Interviewer: The target is a thioesterase from an unclassified Opitutaceae bacterium, possibly one domain of it: MDVNRHANNIVYLRWVQDAAISHWRAAVDRATADAIAWVVARHEIDYKKPAFAGDVLVVRTWVEAMSAVTSERHCAIFRESDGQLLAQVRTVWCAVNPATGRPRRLPAGLDGTFVKVTSG

The starting binder is a nanobody, numbered sequentially along its chain: EVQLVESGGGVVQPGGSLRLSCAASGSISNIEVMAWYRQAPGKQRELVALITKGDSTYSADSVKGRFTISRVNAKDTVYLQMNSLRPEDTALYYCYMLEDKGYTTEEYWGQGTLVTVSS

Structure prediction before any mutation:
Amino acid sequence: MDVNRHANNIVYLRWVQDAAISHWRAAVDRATADAIAWVVARHEIDYKKPAFAGDVLVVRTWVEAMSAVTSERHCAIFRESDGQLLAQVRTVWCAVNPATGRPRRLPAGLDGTFVKVTSG
Amino acid sequence: EVQLVESGGGVVQPGGSLRLSCAASGSISNIEVMAWYRQAPGKQRELVALITKGDSTYSADSVKGRFTISRVNAKDTVYLQMNSLRPEDTALYYCYMLEDKGYTTEEYWGQGTLVTVSS
Repeated sequence: MDVNRHANNIVYLRWVQDAAISHWRAAVDRATADAIAWVVARHEIDYKKPAFAGDVLVVRTWVEAMSAVTSERHCAIFRESDGQLLAQVRTVWCAVNPATGRPRRLPAGLDGTFVKVTSG
Repeated sequence: EVQLVESGGGVVQPGGSLRLSCAASGSISNIEVMAWYRQAPGKQRELVALITKGDSTYSADSVKGRFTISRVNAKDTVYLQMNSLRPEDTALYYCYMLEDKGYTTEEYWGQGTLVTVSS
């Protein structure tokens, strides 16, 4: 699975970003999804246990707090086979207009909990 | 109403450094996002870096690792430290701030400060 600490960190960041974007696109209509792009302003990752090739992962993600233009998203990553917590992630996202790159106000009602199942 | 004044632009050799400053006419403690944008001749204005009210930061991929945004609320000032400058960084750099007024947001732009990187 991983013989390099940096490659392992990059894989977790990719999973977190994929889960967040996938649930965002599922949670809003296409017009809203096309009107907002997200930039990551901060990632914080606590590694608990390693993930291995063949592991099936469950990503539970939720929005903990929002400002007018930012969202604080949390992820917990579990191995399905034994329920072990593999990583906890906190991400600060900033909503921007994709055409101009300027921050924009978030639509109401974006908080909530999302679950994604992925396999390694 | 907040007025923004940029300074620190100039001509520099490739590999050099500059520090841009943006002084606000009022307190920046309630500003949701402060940012730097740049516009090269014939190009669209692009986001370079931003900092949130909570001090989380973002930098565009083209400048990541070279440019750092920061702020000092006591001075109502936002900075852009630009290191390892390249000719493609030549542009007019604009300070930007977004204030949340509740039902609306207000955007404030500076007039820009020119950065030229040339050998």

All structures and effects here come from comparing computed models, not from measurements.

The first mutation is S56P, in CDR2, where serine rests against the target's Ala41 and Val92. What's the likely effect?

Designer: Likely no real change in binding, so the starting design remains the incumbent. Proline keeps those contacts and also reaches the target's Arg42, to no evident benefit.

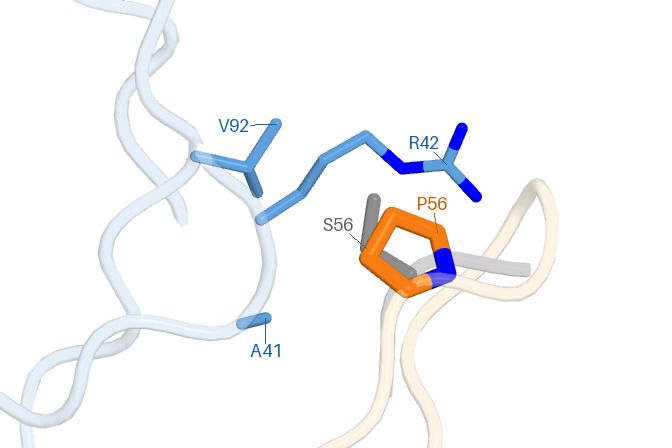
S56P beside target Ala41, Arg42 and Val92, with the old side chain gray, the new one orange and target residues blue. The close-ups each come from a single predicted structure, whose polar contacts are dashed; a bond that most other predictions lack is treated as absent in the text.

Interviewer: Next door, Thr57 makes a backbone-to-backbone hydrogen bond with the target's Ala41. Should I prioritize T57Y?

Designer: There's no particular reason to; predicted binding is about unchanged. Tyrosine keeps the bond, which needs no side-chain atoms, and its ring finds no new contact.

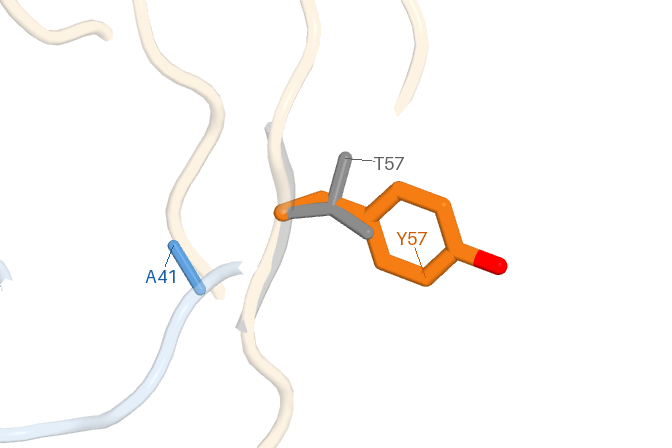
T57Y with target Ala41.

Interviewer: In CDR1, Ser29 has no consistent contact, while Glu32 hydrogen-bonds to the target's Ser67. Is the variant with S29D and E32D better, worse or the same?

Designer: Better in the predictions, and it becomes the incumbent. Asp32 keeps the Ser67 bond and adds bonds to the target backbone at Ala68 and Val69, while Asp29 makes no lasting contact. The binder's Leu50 also meets target Cys94, and its Val33 eases off target Pro103. The shorter acid probably fits that loop more closely, though neither mutation appears alone.

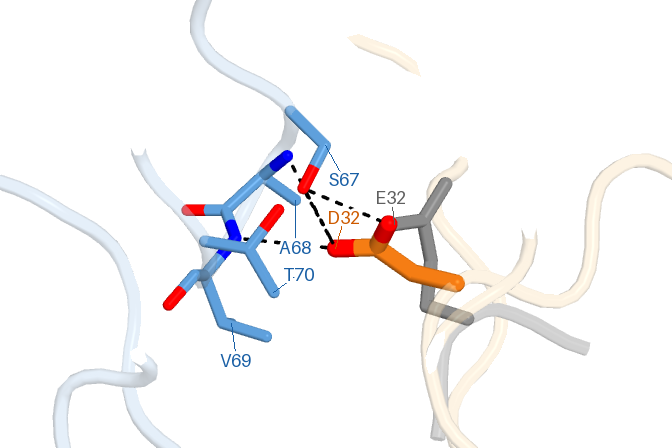
E32D with target Ser67, Ala68, Val69 and Thr70.

Interviewer: Val33 in CDR1 now only grazes the target's Val69, Thr70, Cys94 and Pro103. Is the effect of V33F on affinity positive, negative or null?

Designer: Predicted to be strongly negative. The variant has no reliable placement on the target, so there are no new contacts to read. The ring may not fit with the binder's other residues as they stand.

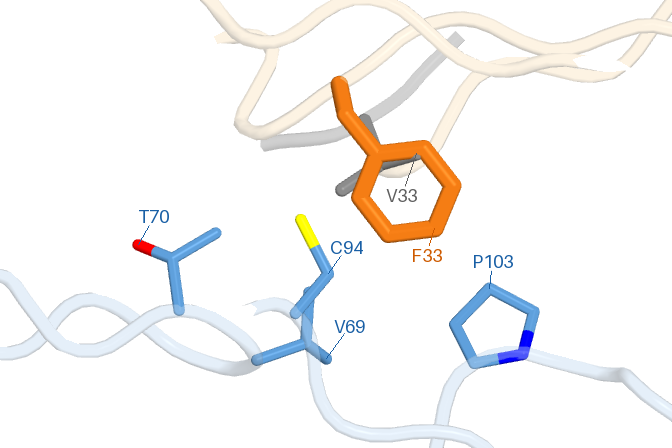
V33F with target Val69, Thr70, Cys94 and Pro103.

Interviewer: The binder's Thr105, in CDR3, brushes the target's Ala68 and Arg105. What's the likely effect of T105R?

Designer: Likely a large loss in binding, with no convincing bound arrangement. A long, positive side chain so near a target arginine could bring both repulsion and crowding.

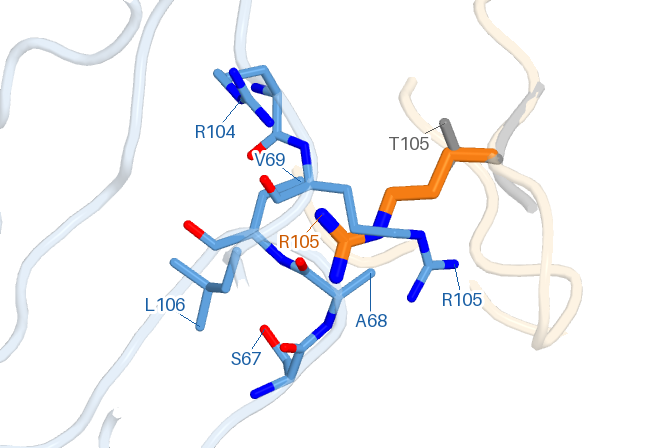
T105R laid onto the earlier design's pose, with target Ser67, Ala68, Val69, Arg104, Arg105 and Leu106.

Interviewer: Val33 has those light contacts, and the binder's Gly102 in CDR3 hydrogen-bonds through its backbone to target Arg105. Should I prioritize V33H with G102D?

Designer: No, predicted binding falls sharply and the complex becomes uncertain. Histidine may sit poorly among mostly nonpolar neighbours, or the loop may need glycine's flexibility. The pair doesn't separate those possibilities.

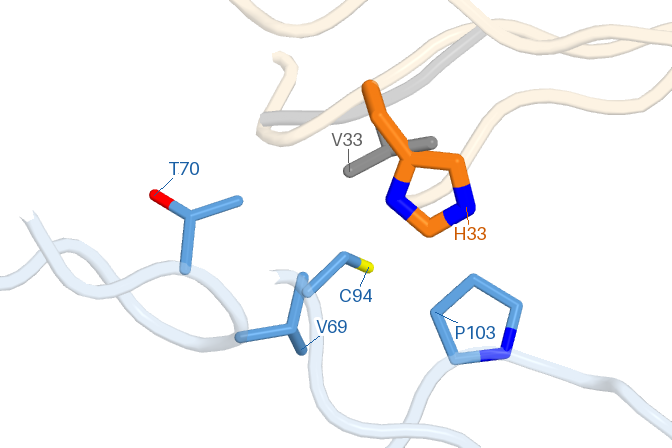
V33H laid onto the earlier design's pose, with target Val69, Thr70, Cys94 and Pro103.

Interviewer: The binder's Tyr103, also in CDR3, just skims target Arg105. Is Y103D better, worse or the same as the incumbent?

Designer: Better, by prediction, so it is carried forward. Asp103 makes a backbone hydrogen bond to Arg105. A small, negative residue plausibly helps the loop settle beside that arginine, though no salt bridge appears between them.

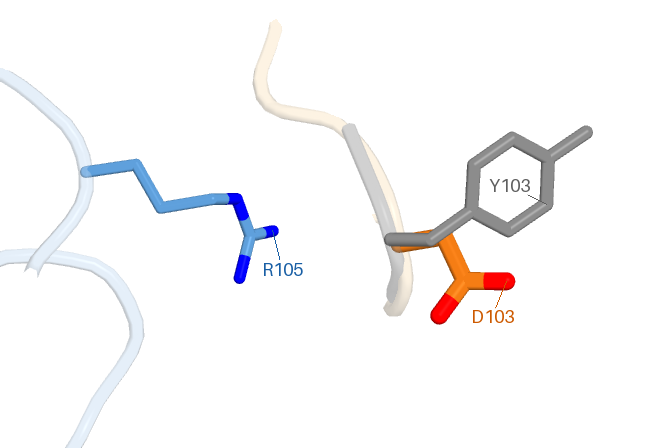
Y103D with target Arg105.

Interviewer: Leu50 in CDR2 lies against the target's Cys94. Is the effect of L50Y positive, negative or null?

Designer: The computed effect is strongly negative, and no trustworthy binding position emerges. Tyrosine may put its hydroxyl against a nonpolar surface with no partner, or fit badly with neighbouring binder residues.

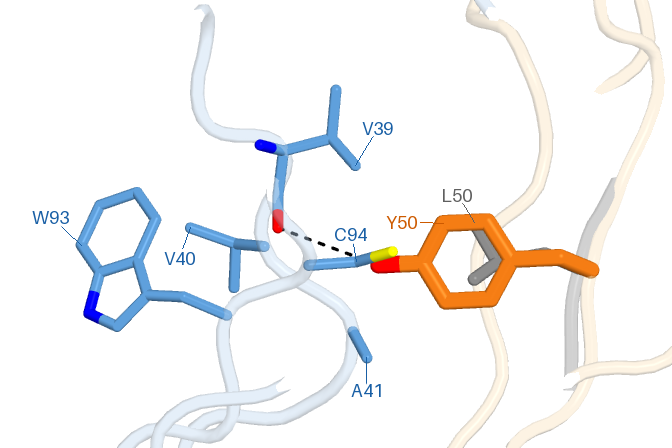
L50Y with target Val39, Val40, Ala41, Trp93 and Cys94.

Interviewer: Back to Thr57 and its backbone bond with target Ala41. What's the likely effect of T57W?

Designer: Likely a loss in binding. The bond survives, and the binder's Val33 and Leu98 even gain contact with target Pro103, so the contacts don't explain the drop.

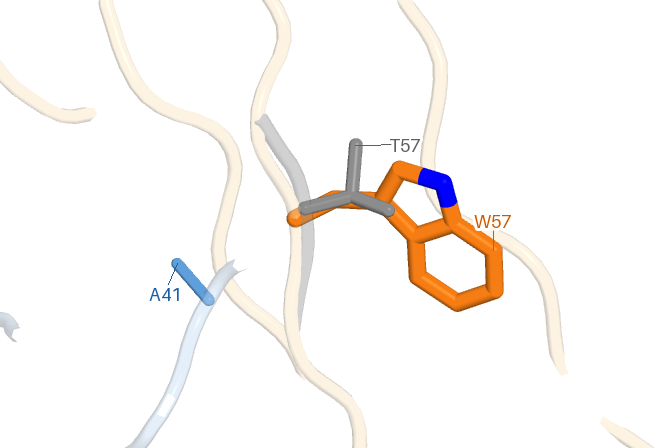
T57W with target Ala41.

Interviewer: In the incumbent, Ser56 touches the target's Ala41, Arg42 and Val92. Should I prioritize S56N?

Designer: There's no particular reason to; binding is expected to stay about level. Asparagine touches the same residues, while the binder's Thr104 loses a backbone bond to target Arg105. Position 56 seems to tolerate some compact replacements. The incumbent stays.

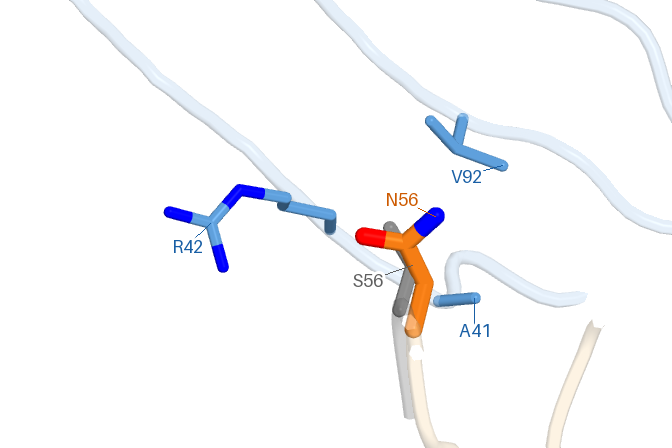
S56N with target Ala41, Arg42 and Val92.

Interviewer: Asp32 bonds to the target's Ser67–Val69 loop, Tyr96 in CDR3 leans on target Pro103, and Thr105 brushes target Ala68 and Arg105. How does a variant with D32E, Y96V and T105L compare?

Designer: It's predicted to be far worse, with no dependable docking. Glutamate could give up the backbone bonds, and valine could leave a gap at Pro103, but I can't assign the loss to any one mutation.

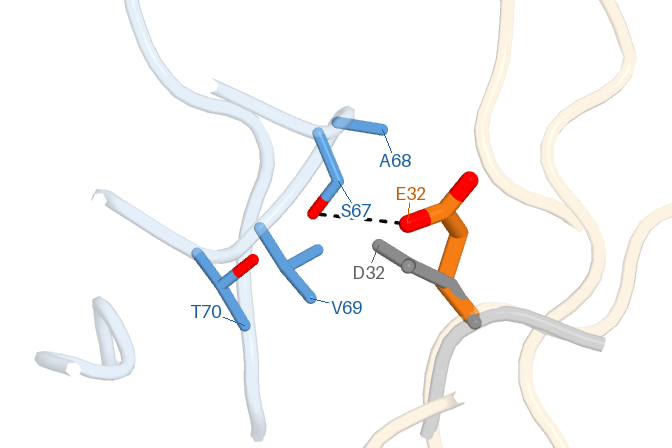
D32E with target Ser67, Ala68, Val69 and Thr70.

Interviewer: Ser56 sits against target Ala41, Arg42 and Val92, and Glu107 in CDR3 forms a salt bridge with target Arg102. Is S56W with E107Q positive, negative or null?

Designer: Strongly negative in the modelling, which leaves the binder's position unresolved. Glutamine removes the charge that salt bridge needs, and tryptophan may crowd the target's strands. Either or both could be responsible.

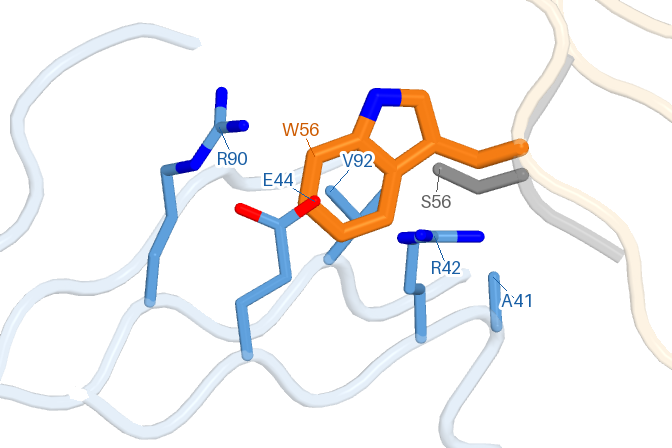
S56W with target Ala41, Arg42, Glu44, Arg90 and Val92.

Interviewer: Val33 grazes target Val69, Thr70, Cys94 and Pro103, Leu50 touches Cys94, and Thr57 bonds to the Ala41 backbone. What's the likely effect of V33F, L50F and T57W together?

Designer: Likely a gain in binding, and this is the new incumbent. On the target, Phe33 nestles against Val69, Cys94 and Pro103, while Phe50 covers Val39, Ala41 and Cys94. Trp57 keeps the backbone bond. Ser56 loses touch with target Arg42, and Thr104 loses its bond to target Arg105.

V33F and T57W each hurt the prediction alone, so these mutations seem to depend on their surroundings. Perhaps the two phenylalanines fit as a pair over the nonpolar patch around Cys94, and Phe50 has no hydroxyl to bury as tyrosine does. No variant isolates L50F, though.

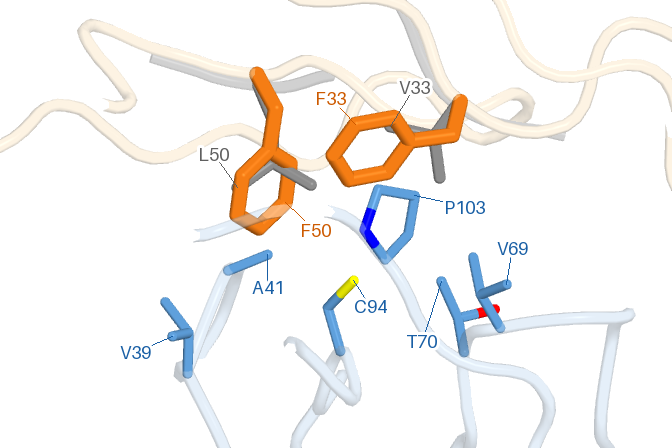
V33F and L50F with target Val39, Ala41, Val69, Thr70, Cys94 and Pro103.

Interviewer: Asp32 still bonds to target Ser67 and the backbone of Ala68 and Val69. Should I prioritize D32V?

Designer: No, deprioritize it; predicted binding falls. Valine's side chain can't accept hydrogen bonds and holds no regular contact with the target. The binder's Leu98 gains contact with target Pro103, but that apparently doesn't replace the polar anchor.

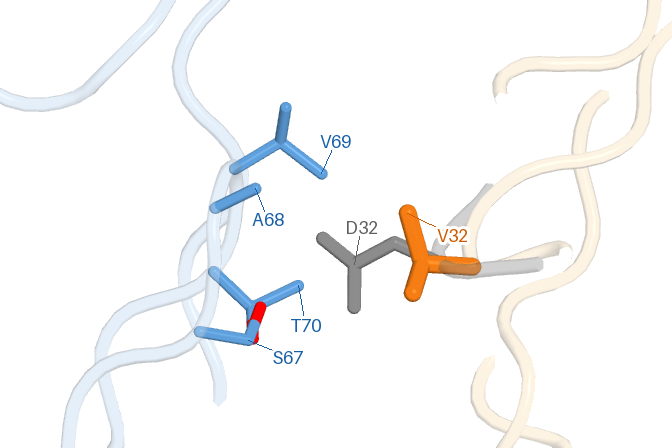
D32V with target Ser67, Ala68, Val69 and Thr70.

Interviewer: Beside Asp32 and its loop bonds, Phe33 fits against target Val69, Cys94 and Pro103. Is D32F with F33Y better, worse or the same?

Designer: Far worse by prediction, without a credible bound structure. Phenylalanine can't supply aspartate's bonds, and tyrosine brings a hydroxyl to a nonpolar patch. Their separate costs are unknown.

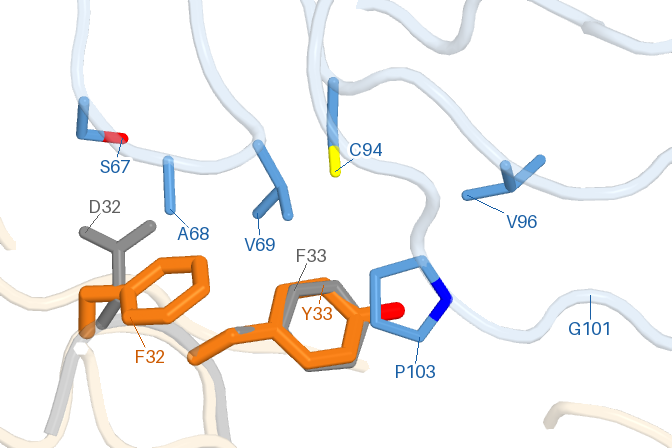
D32F and F33Y laid onto the earlier design's pose, with target Ser67, Ala68, Val69, Cys94, Val96, Gly101 and Pro103.

Interviewer: Phe33 has those same contacts, and Ser56 now touches target Ala41 and Val92. Is F33L with S56D positive, negative or null?

Designer: The predicted effect is strongly negative. Leu33 keeps target Val69 and Pro103 but loses Cys94. Asp56 keeps Val92 and trades Ala41 for a salt bridge with target Arg42. The binder's Asp100 also gains a salt bridge to target Arg105, and Leu98 meets Pro103. However, Asp32 loses all its bonds to the target loop. I infer that the new charge pairs can't make up for that anchor and the reduced packing, without knowing which mutation is responsible.

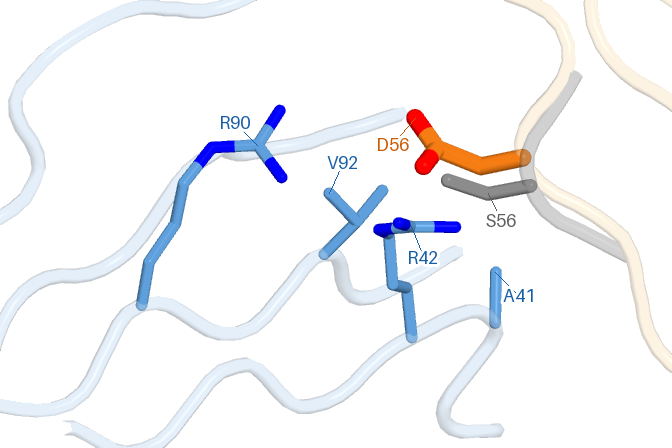
S56D with target Ala41, Arg42, Arg90 and Val92.

Interviewer: Take Asp32 again, bonded to target Ser67, Ala68 and Val69. What's the likely effect of D32L?

Designer: Likely a large loss in binding. Leucine touches target Ala68 but makes none of those bonds. The binder's Phe33 loses target Val69 and its Asp100 loses target Ala68, although Leu98 gains Pro103. Leucine is close to aspartate in shape, which suggests that the polar group matters here and may also hold nearby contacts in place.

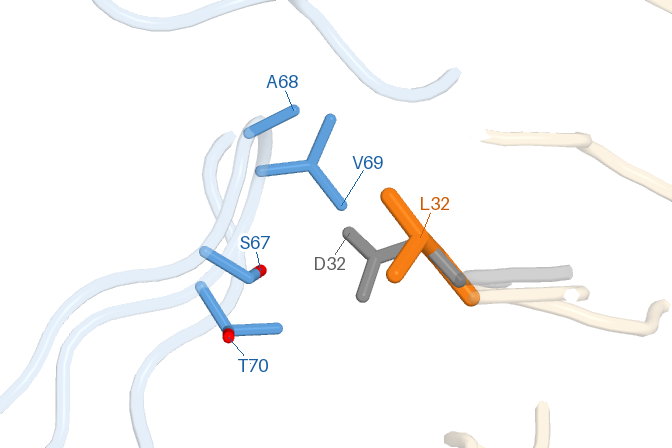
D32L with target Ser67, Ala68, Val69 and Thr70.

Interviewer: Which design comes out best overall?

Designer: The incumbent carrying S29D, E32D, V33F, L50F, T57W and Y103D. It is predicted to bind far better than the start, with moderate confidence in the modelled interface.

Its sequence is: EVQLVESGGGVVQPGGSLRLSCAASGSIDNIDFMAWYRQAPGKQRELVAFITKGDSWYSADSVKGRFTISRVNAKDTVYLQMNSLRPEDTALYYCYMLEDKGDTTEEYWGQGTLVTVSS

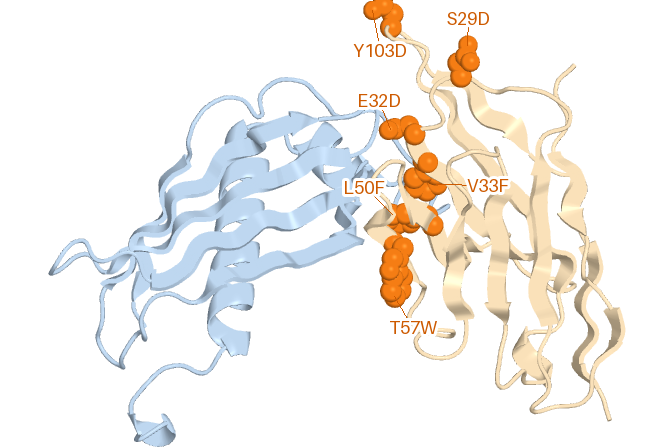
The whole final complex, with the target pale blue, the binder pale orange and side chains that differ from the start as orange spheres.

Interviewer: What does this target want from a binder?

Designer: The predictions favor a short acid at binder position 32, bonding to the target's Ser67–Val69 loop. They favor phenylalanines at 33 and 50 over the nonpolar surface of target Val39, Ala41, Val69, Cys94 and Pro103, introduced together with Trp57. Position 57 holds target Ala41 through its backbone, flanked by a compact residue at 56 and by Tyr58 against target Val39.

Around the target's Gly101–Arg105 loop, the models keep the binder's Tyr37, Tyr96 and Trp109 for aromatic packing, Glu107 for its salt bridge to Arg102, and Gly102 for its backbone bond to Arg105. Aspartate is favored over tyrosine at binder position 103, although its own bond isn't evident in the final model.

The predictions disfavor nonpolar residues at binder position 32, arginine at 105, and Phe33, Tyr50 or Trp57 introduced alone. Large rings here are best judged in combination, and a new salt bridge is no sure gain if the bonds from Asp32 are lost along the way.